# Changes to a nanobody designed against an archaeal resolvase

The target was a resolvase from Archaea.

Target sequence: MPRSYSIGEFADELGVHPQTVKRWCRNDDLDYTRTPGGERRIPHRELRRLAGDTRPTDRVALYARVSSHGQKDNGDLDHQLDRLTDYAHDHGWSVENTYTDVGSGLNEDRRGLNSLLDDLQEADYGRILVTYEDRLTRFGSSYLKRYFDCYGVTVTVIEDETDKSAQEELVDDLIKLVASFSGKLYGMRSSKKQQVVNTVESEVKPDE

Starting nanobody, numbered sequentially along the chain, as is the target: EVQLVESGGGLVQAGGSLRLSCVASGITSLSDTMAWYRQPPGNERDWVATISYGRTYYADSVKGRFTVSRDNAKNTLYLQMNSLEPEDTATYYCWDLLRNIWGQGTLVTVSS

The two are predicted to dock like this:
Amino acid sequence: MPRSYSIGEFADELGVHPQTVKRWCRNDDLDYTRTPGGERRIPHRELRRLAGDTRPTDRVALYARVSSHGQKDNGDLDHQLDRLTDYAHDHGWSVENTYTDVGSGLNEDRRGLNSLLDDLQEADYGRILVTYEDRLTRFGSSYLKRYFDCYGVTVTVIEDETDKSAQEELVDDLIKLVASFSGKLYGMRSSKKQQVVNTVESEVKPDE
Amino acid sequence: EVQLVESGGGLVQAGGSLRLSCVASGITSLSDTMAWYRQPPGNERDWVATISYGRTYYADSVKGRFTVSRDNAKNTLYLQMNSLEPEDTATYYCWDLLRNIWGQGTLVTVSS
């Protein structure tokens, strides 16, 4: 959970006098909220902004995903979390949050992934651990990793190879991507539609 | 409805011992990966111990003093805390990592 600071705590973290922090609040140089008792609370993101801080790389969040409720009922999701937890502890890393999904890696309505993305601004972890790269997304993982990098968060993949069930997921996800993309093209002007189709065909063609 | 309820906290003198319990309701079993965290006053939650498939892990600050265990028949997670120090003063939480459910916490106060 993201931390907030009193004036004194914030001053101590930055090595400045509390009067300096009070002045920053008065001058709108620092964001803060107030408790019902009137105490100013400064969000952790302000400490990161002023210190130029990167997120702690020894604090991690776990992300796990299975493609069906059958896989969840078989305990596959729990086994992913176990492997991620063991990896974190073996490296001396603290687990700060977990995020899980049941569904395709192409599904944009993924509550666990959406929660992970929503939490990034205030997150107190510097790594997201996944078993395989395709747990986060099938395509566009480089864009997603760049998004995380903007928040100082890296993705760590702990396994080198995709298992056989992931190959079946890949085929299904490619079919869904093409179907979804085709539906979106019907609403576009013809010149842009052709340009987009050409781009998609170049991206989804298998390597030979 | 799934809930985790911690108990066993209280006031104890430095060097003393406490045993915390975390009982789950609304489910038939705890997840295989469970953890204890603590939140000192005015600070973020800090990791204390993890148990996963019988393997246990401890933060350096509690190694040798704290022991995490579980009783699956009672659906209960335990934290045995020995040789308590004032720095151990915190609200202690159990965490079911798969369900991402936290208990409400139990306060442990260690006086010098």
């Amino acid at each position: 959970m993201p931390r907030s600071y009193s004036i004194g705590e914030f001053a101590d973290e930055l090595g400045v006098h509390p009067q300096t922090v009070k002045r920053w609040c008065r001058n709108d140089d620092l964001d803060y909220t107030r408790t019902p008792g009137g105490e100013r609370r400064i969000p952790h993101r302000e400490l990161r902004r002023l210190a130029g801080d990167t997120r702690p790389t020894d604090r991690v969040a776990l992300y796990a995903r299975v493609s069906s409720h059958g896989q969840k009922d078989n305990g596959d999701l729990d086994h992913q979390l176990d492997r991620l937890t063991d990896y974190a502890h073996d490296h001396g890393w603290s687990v700060e949050n977990t995020y899980t999904d049941v569904g395709s890696g192409l599904n944009e309505d993924r509550r666990g992934l959406n929660s992970l993305l929503d939490d990034l601004q205030e997150a107190d972890y510097g790594r997201i651990l996944v078993t395989y790269e395709d747990r986060l997304t099938r395509f566009g993982s480089s864009y997603l990793k760049r998004y995380f990098d903007c928040y100082g968060v890296t993705v760590t993949v702990i396994e080198d190879e995709t298992d056989k069930s992931a190959q079946e997921e890949l085929v299904d996800d490619l079919i869904k991507l093409v179907a979804s993309f085709s539906g979106k093209l019907y609403g576009m002007r013809s010149s842009k539609k052709q340009q987009v189709v050409n781009t998609v065909e170049s991206e989804v063609k298998p390597d030979e | 409805e799934v809930q985790l309820v911690e108990s066993g906290g209280g006031l104890v003198q430095a060097g003393g011992s406490l045993r915390l319990s975390c009982v789950a309701s609304g489910i038939t079993s705890l997840s295989d990966t469970m953890a204890w965290y603590r939140q000192p006053p005015g600070n973020e939650r800090d990791w204390v111990a993890t148990i996963s498939y019988g393997r246990t892990y401890y933060a350096d600050s509690v190694k040798g003093r704290f022991t995490v265990s579980r009783d699956n028949a009672k659906n209960t997670l335990y934290l045995q805390m020995n040789s308590l120090e004032p720095e151990d003063t915190a609200t202690y939480y159990c965490w079911d990592l798969l369900r991402n459910i936290w208990g409400q916490g139990t306060l442990v106060t260690v006086s010098s």

All structures and outcomes described here came from computational predictions of the binding interface, and none was measured.

## 1. Y53H and W95K

If Y53H and W95K were made in the starting design, binding was predicted to be far poorer. The binder's Tyr53, in CDR2, had hydrogen-bonded to the target's His79 and rested against both that residue and Asp82. Its Trp95, in CDR3, had covered the target's Val95, Asn97 and Thr98.

The variant could not be placed reliably on the target, so its contacts were unknown. Histidine is shorter than tyrosine, and lysine replaces a broad aromatic face with a flexible, charged chain. Either substitution might have cost contact surface, and neither was kept.

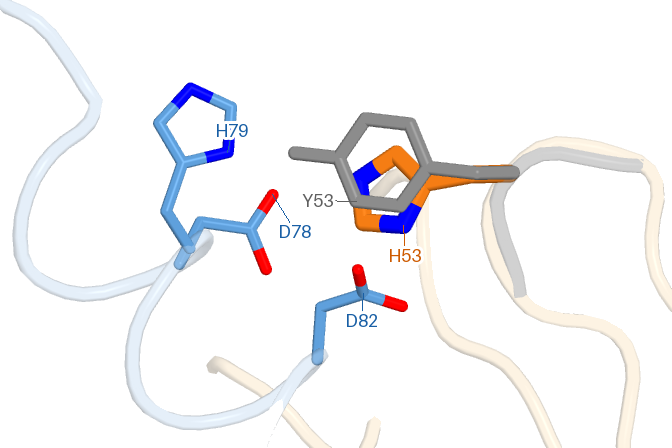
Y53H laid onto the starting pose near the target's Asp78, His79 and Asp82, with the old side chain in gray, the new one in orange and target residues in blue. In every panel, a dashed line is a polar contact in that particular model; a bond that most other predictions lack is treated as absent in the text.

## 2. L98R and N100T

Together, L98R and N100T probably left the binder holding the target far less tightly, according to the prediction. Both positions lay in CDR3. The binder's Leu98 had nestled against the target's helical residues Leu77, Asp78 and Leu81, while its Asn100 had formed hydrogen bonds with the target's Asn97 and the backbone of Thr98.

No dependable binding arrangement emerged. Arginine may have suited the two target leucines poorly, and threonine may have lacked the reach of the asparagine amide, but this design could not separate those effects.

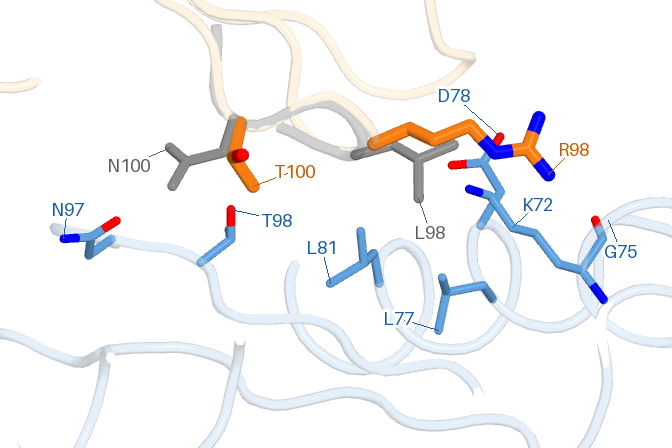
L98R and N100T laid onto the starting pose, with the target's Leu77, Asp78, Leu81, Asn97 and Thr98.

## 3. L97F

When L97F was introduced into the best design so far, still the starting sequence, predicted binding declined sharply. The binder's Leu97, in CDR3, had lain against the target's strand residue Thr98 and hydrogen-bonded to it through its own backbone.

Phenylalanine retains both that backbone and a nonpolar character, yet the model found no convincing placement for the variant. Hydrophobicity alone was evidently insufficient, perhaps because a rigid ring could not fit where the branched leucine had.

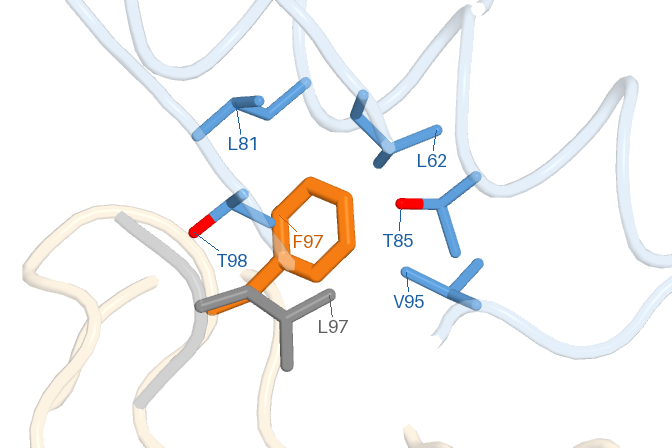
L97F laid onto the starting pose among the target's Leu62, Leu81, Thr85, Val95 and Thr98.

## 4. T50Y and R55Y

The CDR2 pair T50Y and R55Y merited attention because it severely impaired predicted binding. The binder's Thr50 had sat against the target's His89 and hydrogen-bonded to it, and its Arg55 had formed salt bridges with the target's Asp82 and Asp86.

The variant's position on the target was uncertain. Tyrosine at 55 removed a positive charge facing an acidic surface, and tyrosine at 50 may have crowded His89. Either could account for the loss.

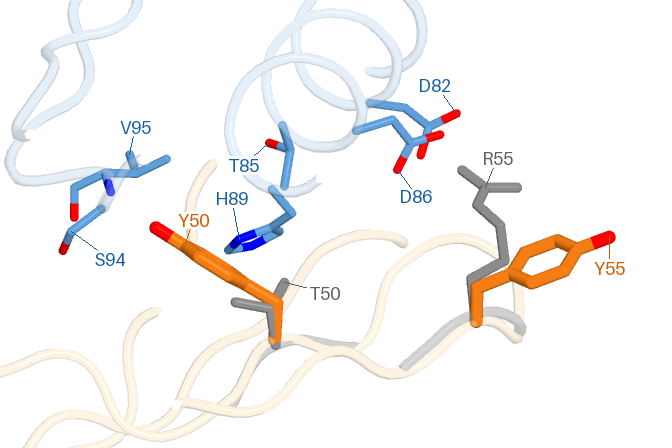
T50Y and R55Y laid onto the starting pose near the target's Asp82, Thr85, Asp86 and His89.

## 5. D32K and T33R

If D32K and T33R were made in CDR1, binding was expected to be much poorer. The binder's Asp32 had sat close to the like charge of the target's Asp78, and its Thr33 had leaned on the target's Thr85.

Adding positive charge opposite an acidic surface might seem helpful, but no reliable complex was obtained. One possibility was that arginine was too long for the space at position 33, which would have masked any benefit of the lysine.

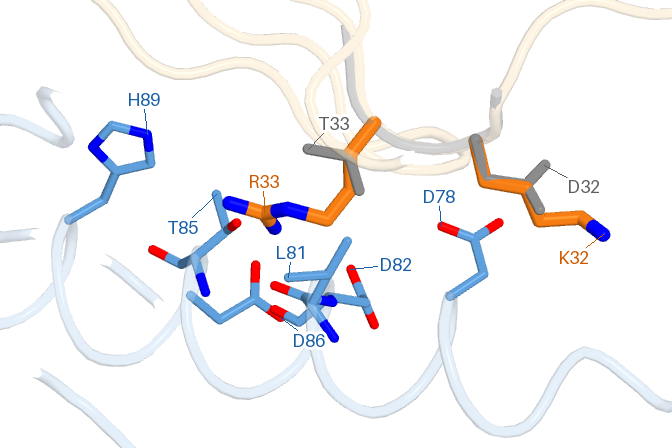
D32K and T33R laid onto the starting pose, with the target's Asp78, Leu81, Asp82, Thr85 and Asp86.

## 6. S31P

S31P probably left the binder attached far more weakly, as modelled. The binder's Ser31, in CDR1, had made no consistent contact with the target, and the proline variant could not be positioned with confidence, so contacts did not explain the result. Proline restricts the backbone and may have altered the shape of CDR1 in this particular sequence. The starting sequence remained the best design so far.

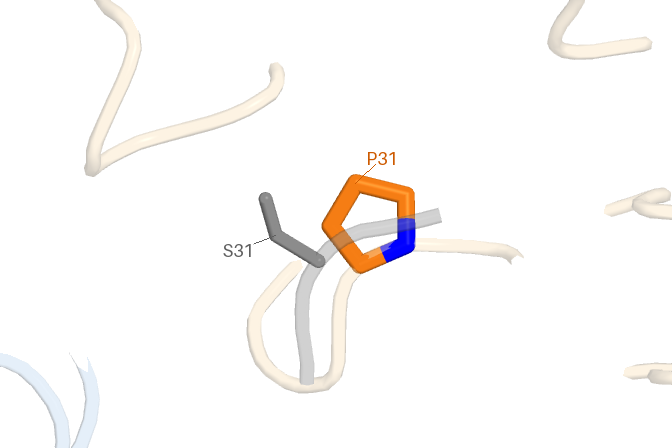
S31P laid onto the starting pose, with no target residue close enough to be drawn.

## 7. L97T and L98M

When L97T and L98M were introduced, computed binding fell steeply. These neighbouring binder leucines had contacted different parts of the target: Leu97 met Thr98 on a strand, and Leu98 met the helical Leu77, Asp78 and Leu81.

The variant had no trustworthy placement. Threonine is smaller and more polar than leucine, while methionine is nonpolar but unbranched and more flexible. The pair may have loosened the fit of CDR3, although the share of each change was unknown.

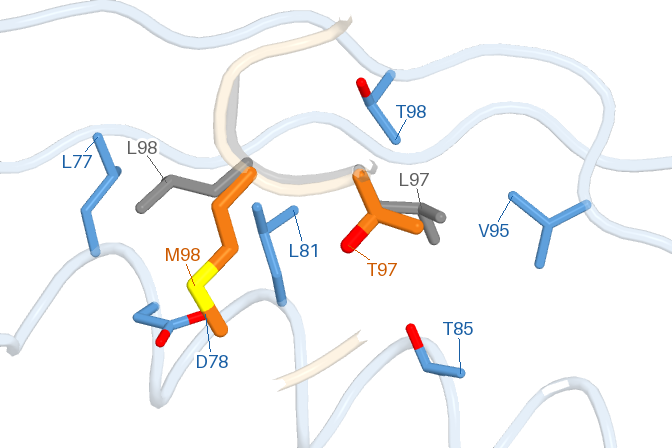
L97T and L98M laid onto the starting pose near the target's Leu77, Asp78, Leu81, Val95 and Thr98.

## 8. Y53W and L97S

Y53W with L97S was worth examining because it impaired predicted binding, though less severely than the preceding changes. The prediction again left the binder's placement unresolved.

Tryptophan lacks the hydroxyl of the binder's Tyr53, which had contacted the target's His79 and Asp82. Serine at binder position 97 gave up most of the nonpolar surface that had met the target's Thr98. The milder decline could not be assigned to either change, and both were discarded.

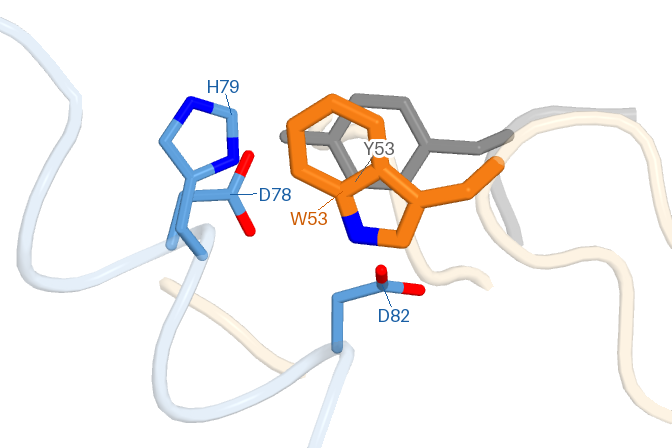
Y53W laid onto the starting pose beside the target's Asp78, His79 and Asp82.

## 9. L97Q

If L97Q was made alone, binding was likely to be far poorer by the model's estimate, and no settled complex was found. Glutamine is roughly as large as leucine and could in principle have kept the backbone hydrogen bond to the target's Thr98, but it ends in a polar amide. Taken with L97F, this suggested that binder position 97 depended on both the shape and the nonpolar character of leucine.

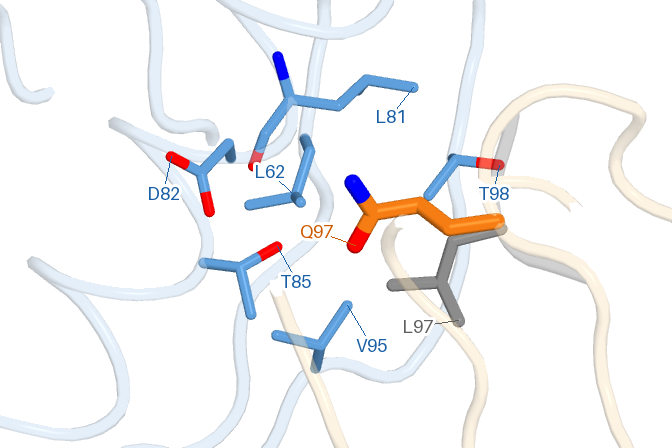
L97Q laid onto the starting pose among the target's Leu62, Leu81, Thr85, Val95 and Thr98.

## 10. T33V

T33V probably left the binder gripping the target far more tightly, according to the prediction, and this became the best design so far. The change replaced a hydroxyl with a methyl group in CDR1. Whereas the binder's Thr33 had pressed against the target's Thr85, Val33 only grazed Thr85 and Asp82.

The new contacts lay elsewhere, in the binder's framework. The backbone of Arg45 hydrogen-bonded to the target's Arg59, Asp46 formed a salt bridge with that same residue, and Trp47 met the target's Ser94. The binder's Asp32 no longer sat near the like charge of the target's Asp78, while its Tyr53 lost contact with the target's His79. The valine's own contacts did not explain so large a gain, which may have come from a small adjustment in how the binder sat.

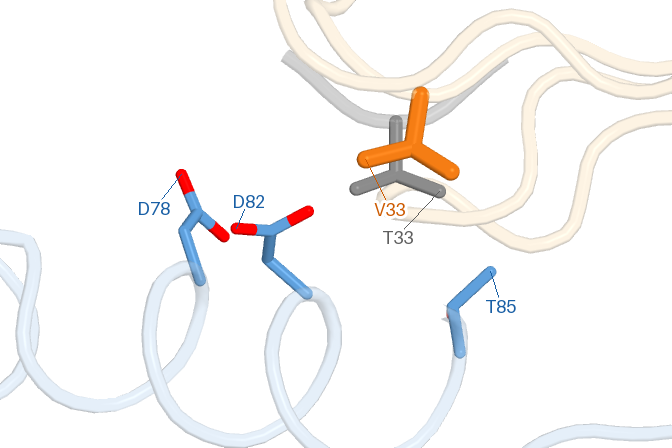
T33V near the target's Asp78, Asp82 and Thr85.

## 11. T50D and W95N

When T50D and W95N were introduced into the Val33 design, predicted binding declined greatly. The binder's Thr50 had still been hydrogen-bonded to the target's His89 and lying against it, and its Trp95 had still covered the target's Val95, Asn97 and Thr98.

No credible arrangement was found for the variant. Aspartate brought negative charge toward an already acidic surface, and asparagine removed most of the tryptophan's area. Both substitutions tried at binder position 95 thus accompanied large losses, although neither was tested alone.

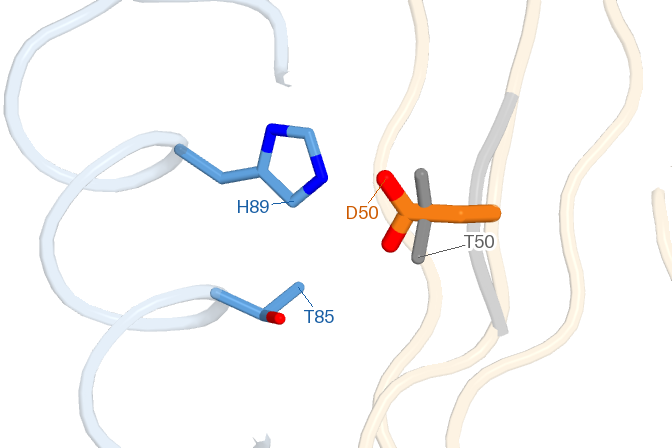
T50D laid onto the pose of the Val33 design beside the target's Thr85 and His89.

## 12. S52N and L97D

S52N with L97D deserved a look because it strongly impaired modelled binding. In the best design so far, the binder's Ser52, in CDR2, had hydrogen-bonded to the target's Asp82, and its Leu97 had rested on the target's Val95 and Thr98.

The variant's contacts could not be established. Burying a carboxylate in place of leucine would be costly and would fit the other losses at position 97, but the larger asparagine at 52 may also have contributed.

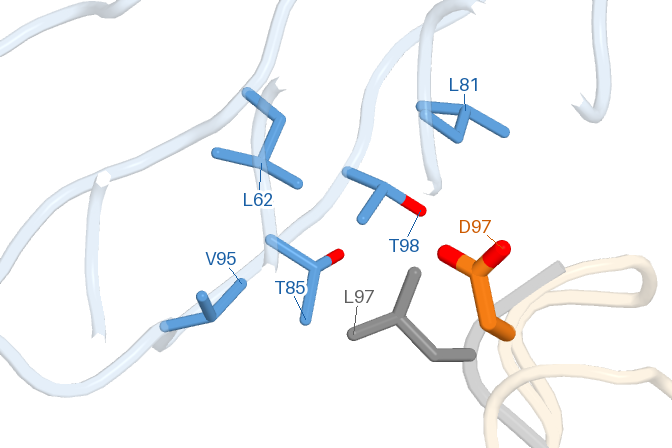
L97D laid onto the pose of the Val33 design among the target's Leu62, Leu81, Thr85, Val95 and Thr98.

## 13. L98R

If L98R was made alone in the best design so far, binding was predicted to be much poorer. The binder's Leu98 had lain against the target's Asp78 and Leu81, and the arginine variant found no reliable position.

This design isolated a change previously paired with N100T. Although arginine could in principle have paired with Asp78, the site appeared to favor compact nonpolar contact over a long, charged side chain. Val33 remained the only change carried forward.

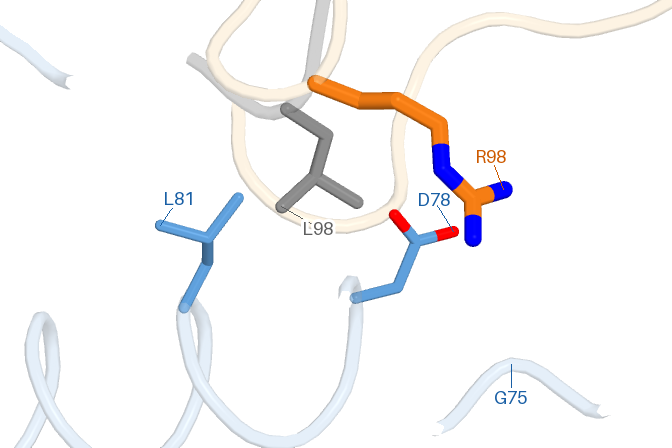
L98R laid onto the pose of the Val33 design near the target's Gly75, Asp78 and Leu81.

## 14. D32Y and S52T

D32Y and S52T probably left the binder holding the target more tightly, as computed, and gave the new best design so far. The binder's Asp32 had lacked any lasting contact. Tyr32 lay against the target's Asp78 and His79, hydrogen-bonding to His79 and, through its backbone, to Asp78. At binder position 52, serine's hydrogen bond to the target's Asp82 gave way to one between threonine and Asp86, and the threonine also rested on Thr85 and Asp86.

The binder shifted on the target. Its Val33 settled against the target's Asp82 and Thr85, and the backbone of its Tyr53 hydrogen-bonded to Asp82, while the framework contacts gained with T33V disappeared. A closer fit along the helical surface, with less negative charge facing it, plausibly outweighed those losses. Neither change could be credited alone.

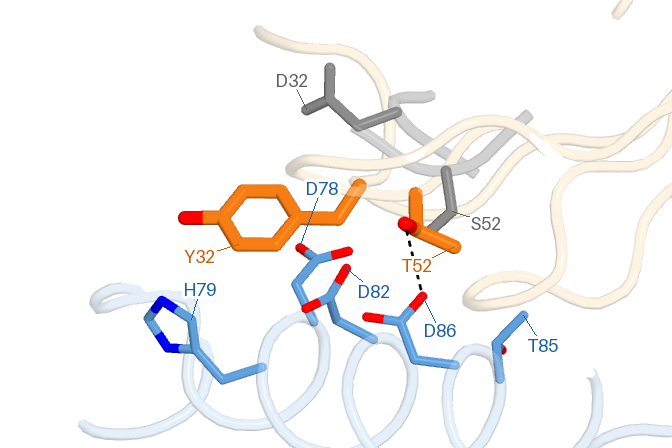
D32Y and S52T with the target's Asp78, His79, Asp82, Thr85 and Asp86.

## 15. S31P and V33S

When S31P and V33S were introduced into the best design so far, predicted binding improved, and both were kept. The binder's Val33 had contacted the target's Leu81, Asp82 and Thr85. Ser33 stayed against Thr85 and hydrogen-bonded to both Asp82 and Thr85. The binder's Tyr32 and Leu98 also gained contact with the target's Asp82 and Asp78, respectively.

The binder's Pro31, like the serine before it, only brushed the target's Asp78. The new hydrogen bonds offered the most direct explanation, but the two changes were not separated. Since S31P had been strongly unfavorable in the starting sequence, and removing a hydroxyl at 33 had helped there, the effects of both positions seemed to depend on their surroundings.

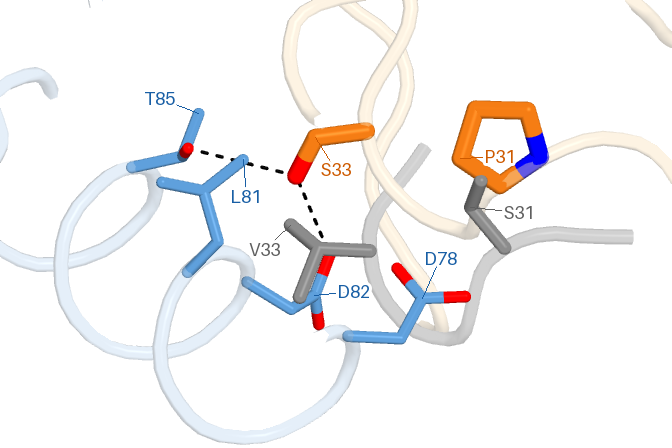
S31P and V33S near the target's Asp78, Leu81, Asp82 and Thr85.

## What the predictions favored

The best design overall carried S31P, D32Y, T33S and S52T relative to the start. Its interface was modelled with confidence, and its predicted binding was far better than that of the starting design.

Final sequence: EVQLVESGGGLVQAGGSLRLSCVASGITSLPYSMAWYRQPPGNERDWVATITYGRTYYADSVKGRFTVSRDNAKNTLYLQMNSLEPEDTATYYCWDLLRNIWGQGTLVTVSS

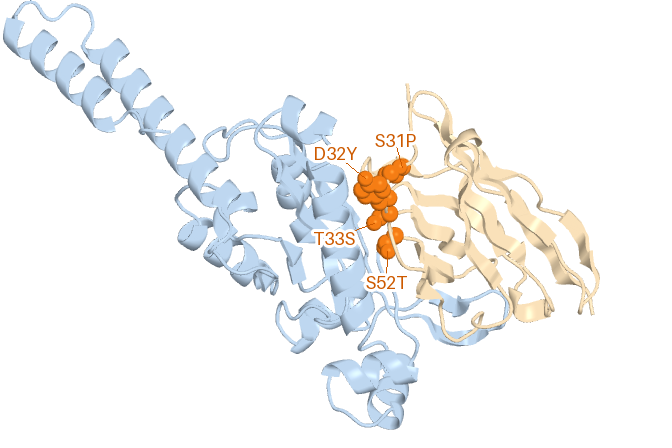
The final complex, with the target in pale blue, the binder in pale orange and the side chains that differ from the start as orange spheres.

Along the target's acidic helical surface, the predictions favored an uncharged aromatic residue at binder position 32, where tyrosine covered Asp78, His79 and Asp82. They also favored small hydroxyl-bearing residues in the final arrangement: the binder's Ser33, Thr52 and Thr50 hydrogen-bonded to the target's Asp82 and Thr85, to Asp86, and to His89, respectively. The binder's Trp47 and Tyr57 added aromatic contact with His89, and its Arg55, now paired with the target's Asp90, supplied a complementary charge.

The original CDR3 residues were favored throughout. The binder's Trp95 provided a broad face over the target's Val95, Asn97 and Thr98, and its Leu97 and Leu98 provided aliphatic contact with the target's Thr98 and with Leu77, Asp78 and Leu81, respectively. Hydrogen bonds from the binder's Tyr37, Asn100 and the backbone of Leu97 held the same Val95 to Thr98 stretch of the target.

The predictions most clearly disfavored an aromatic or polar replacement for the binder's Leu97 and an arginine for its Leu98. On the weaker evidence of paired changes, they also disfavored losing Trp95, placing bulky or acidic residues at 50, and adding long basic residues at 32 and 33. Proline at 31 was favored only in the company of the other final changes.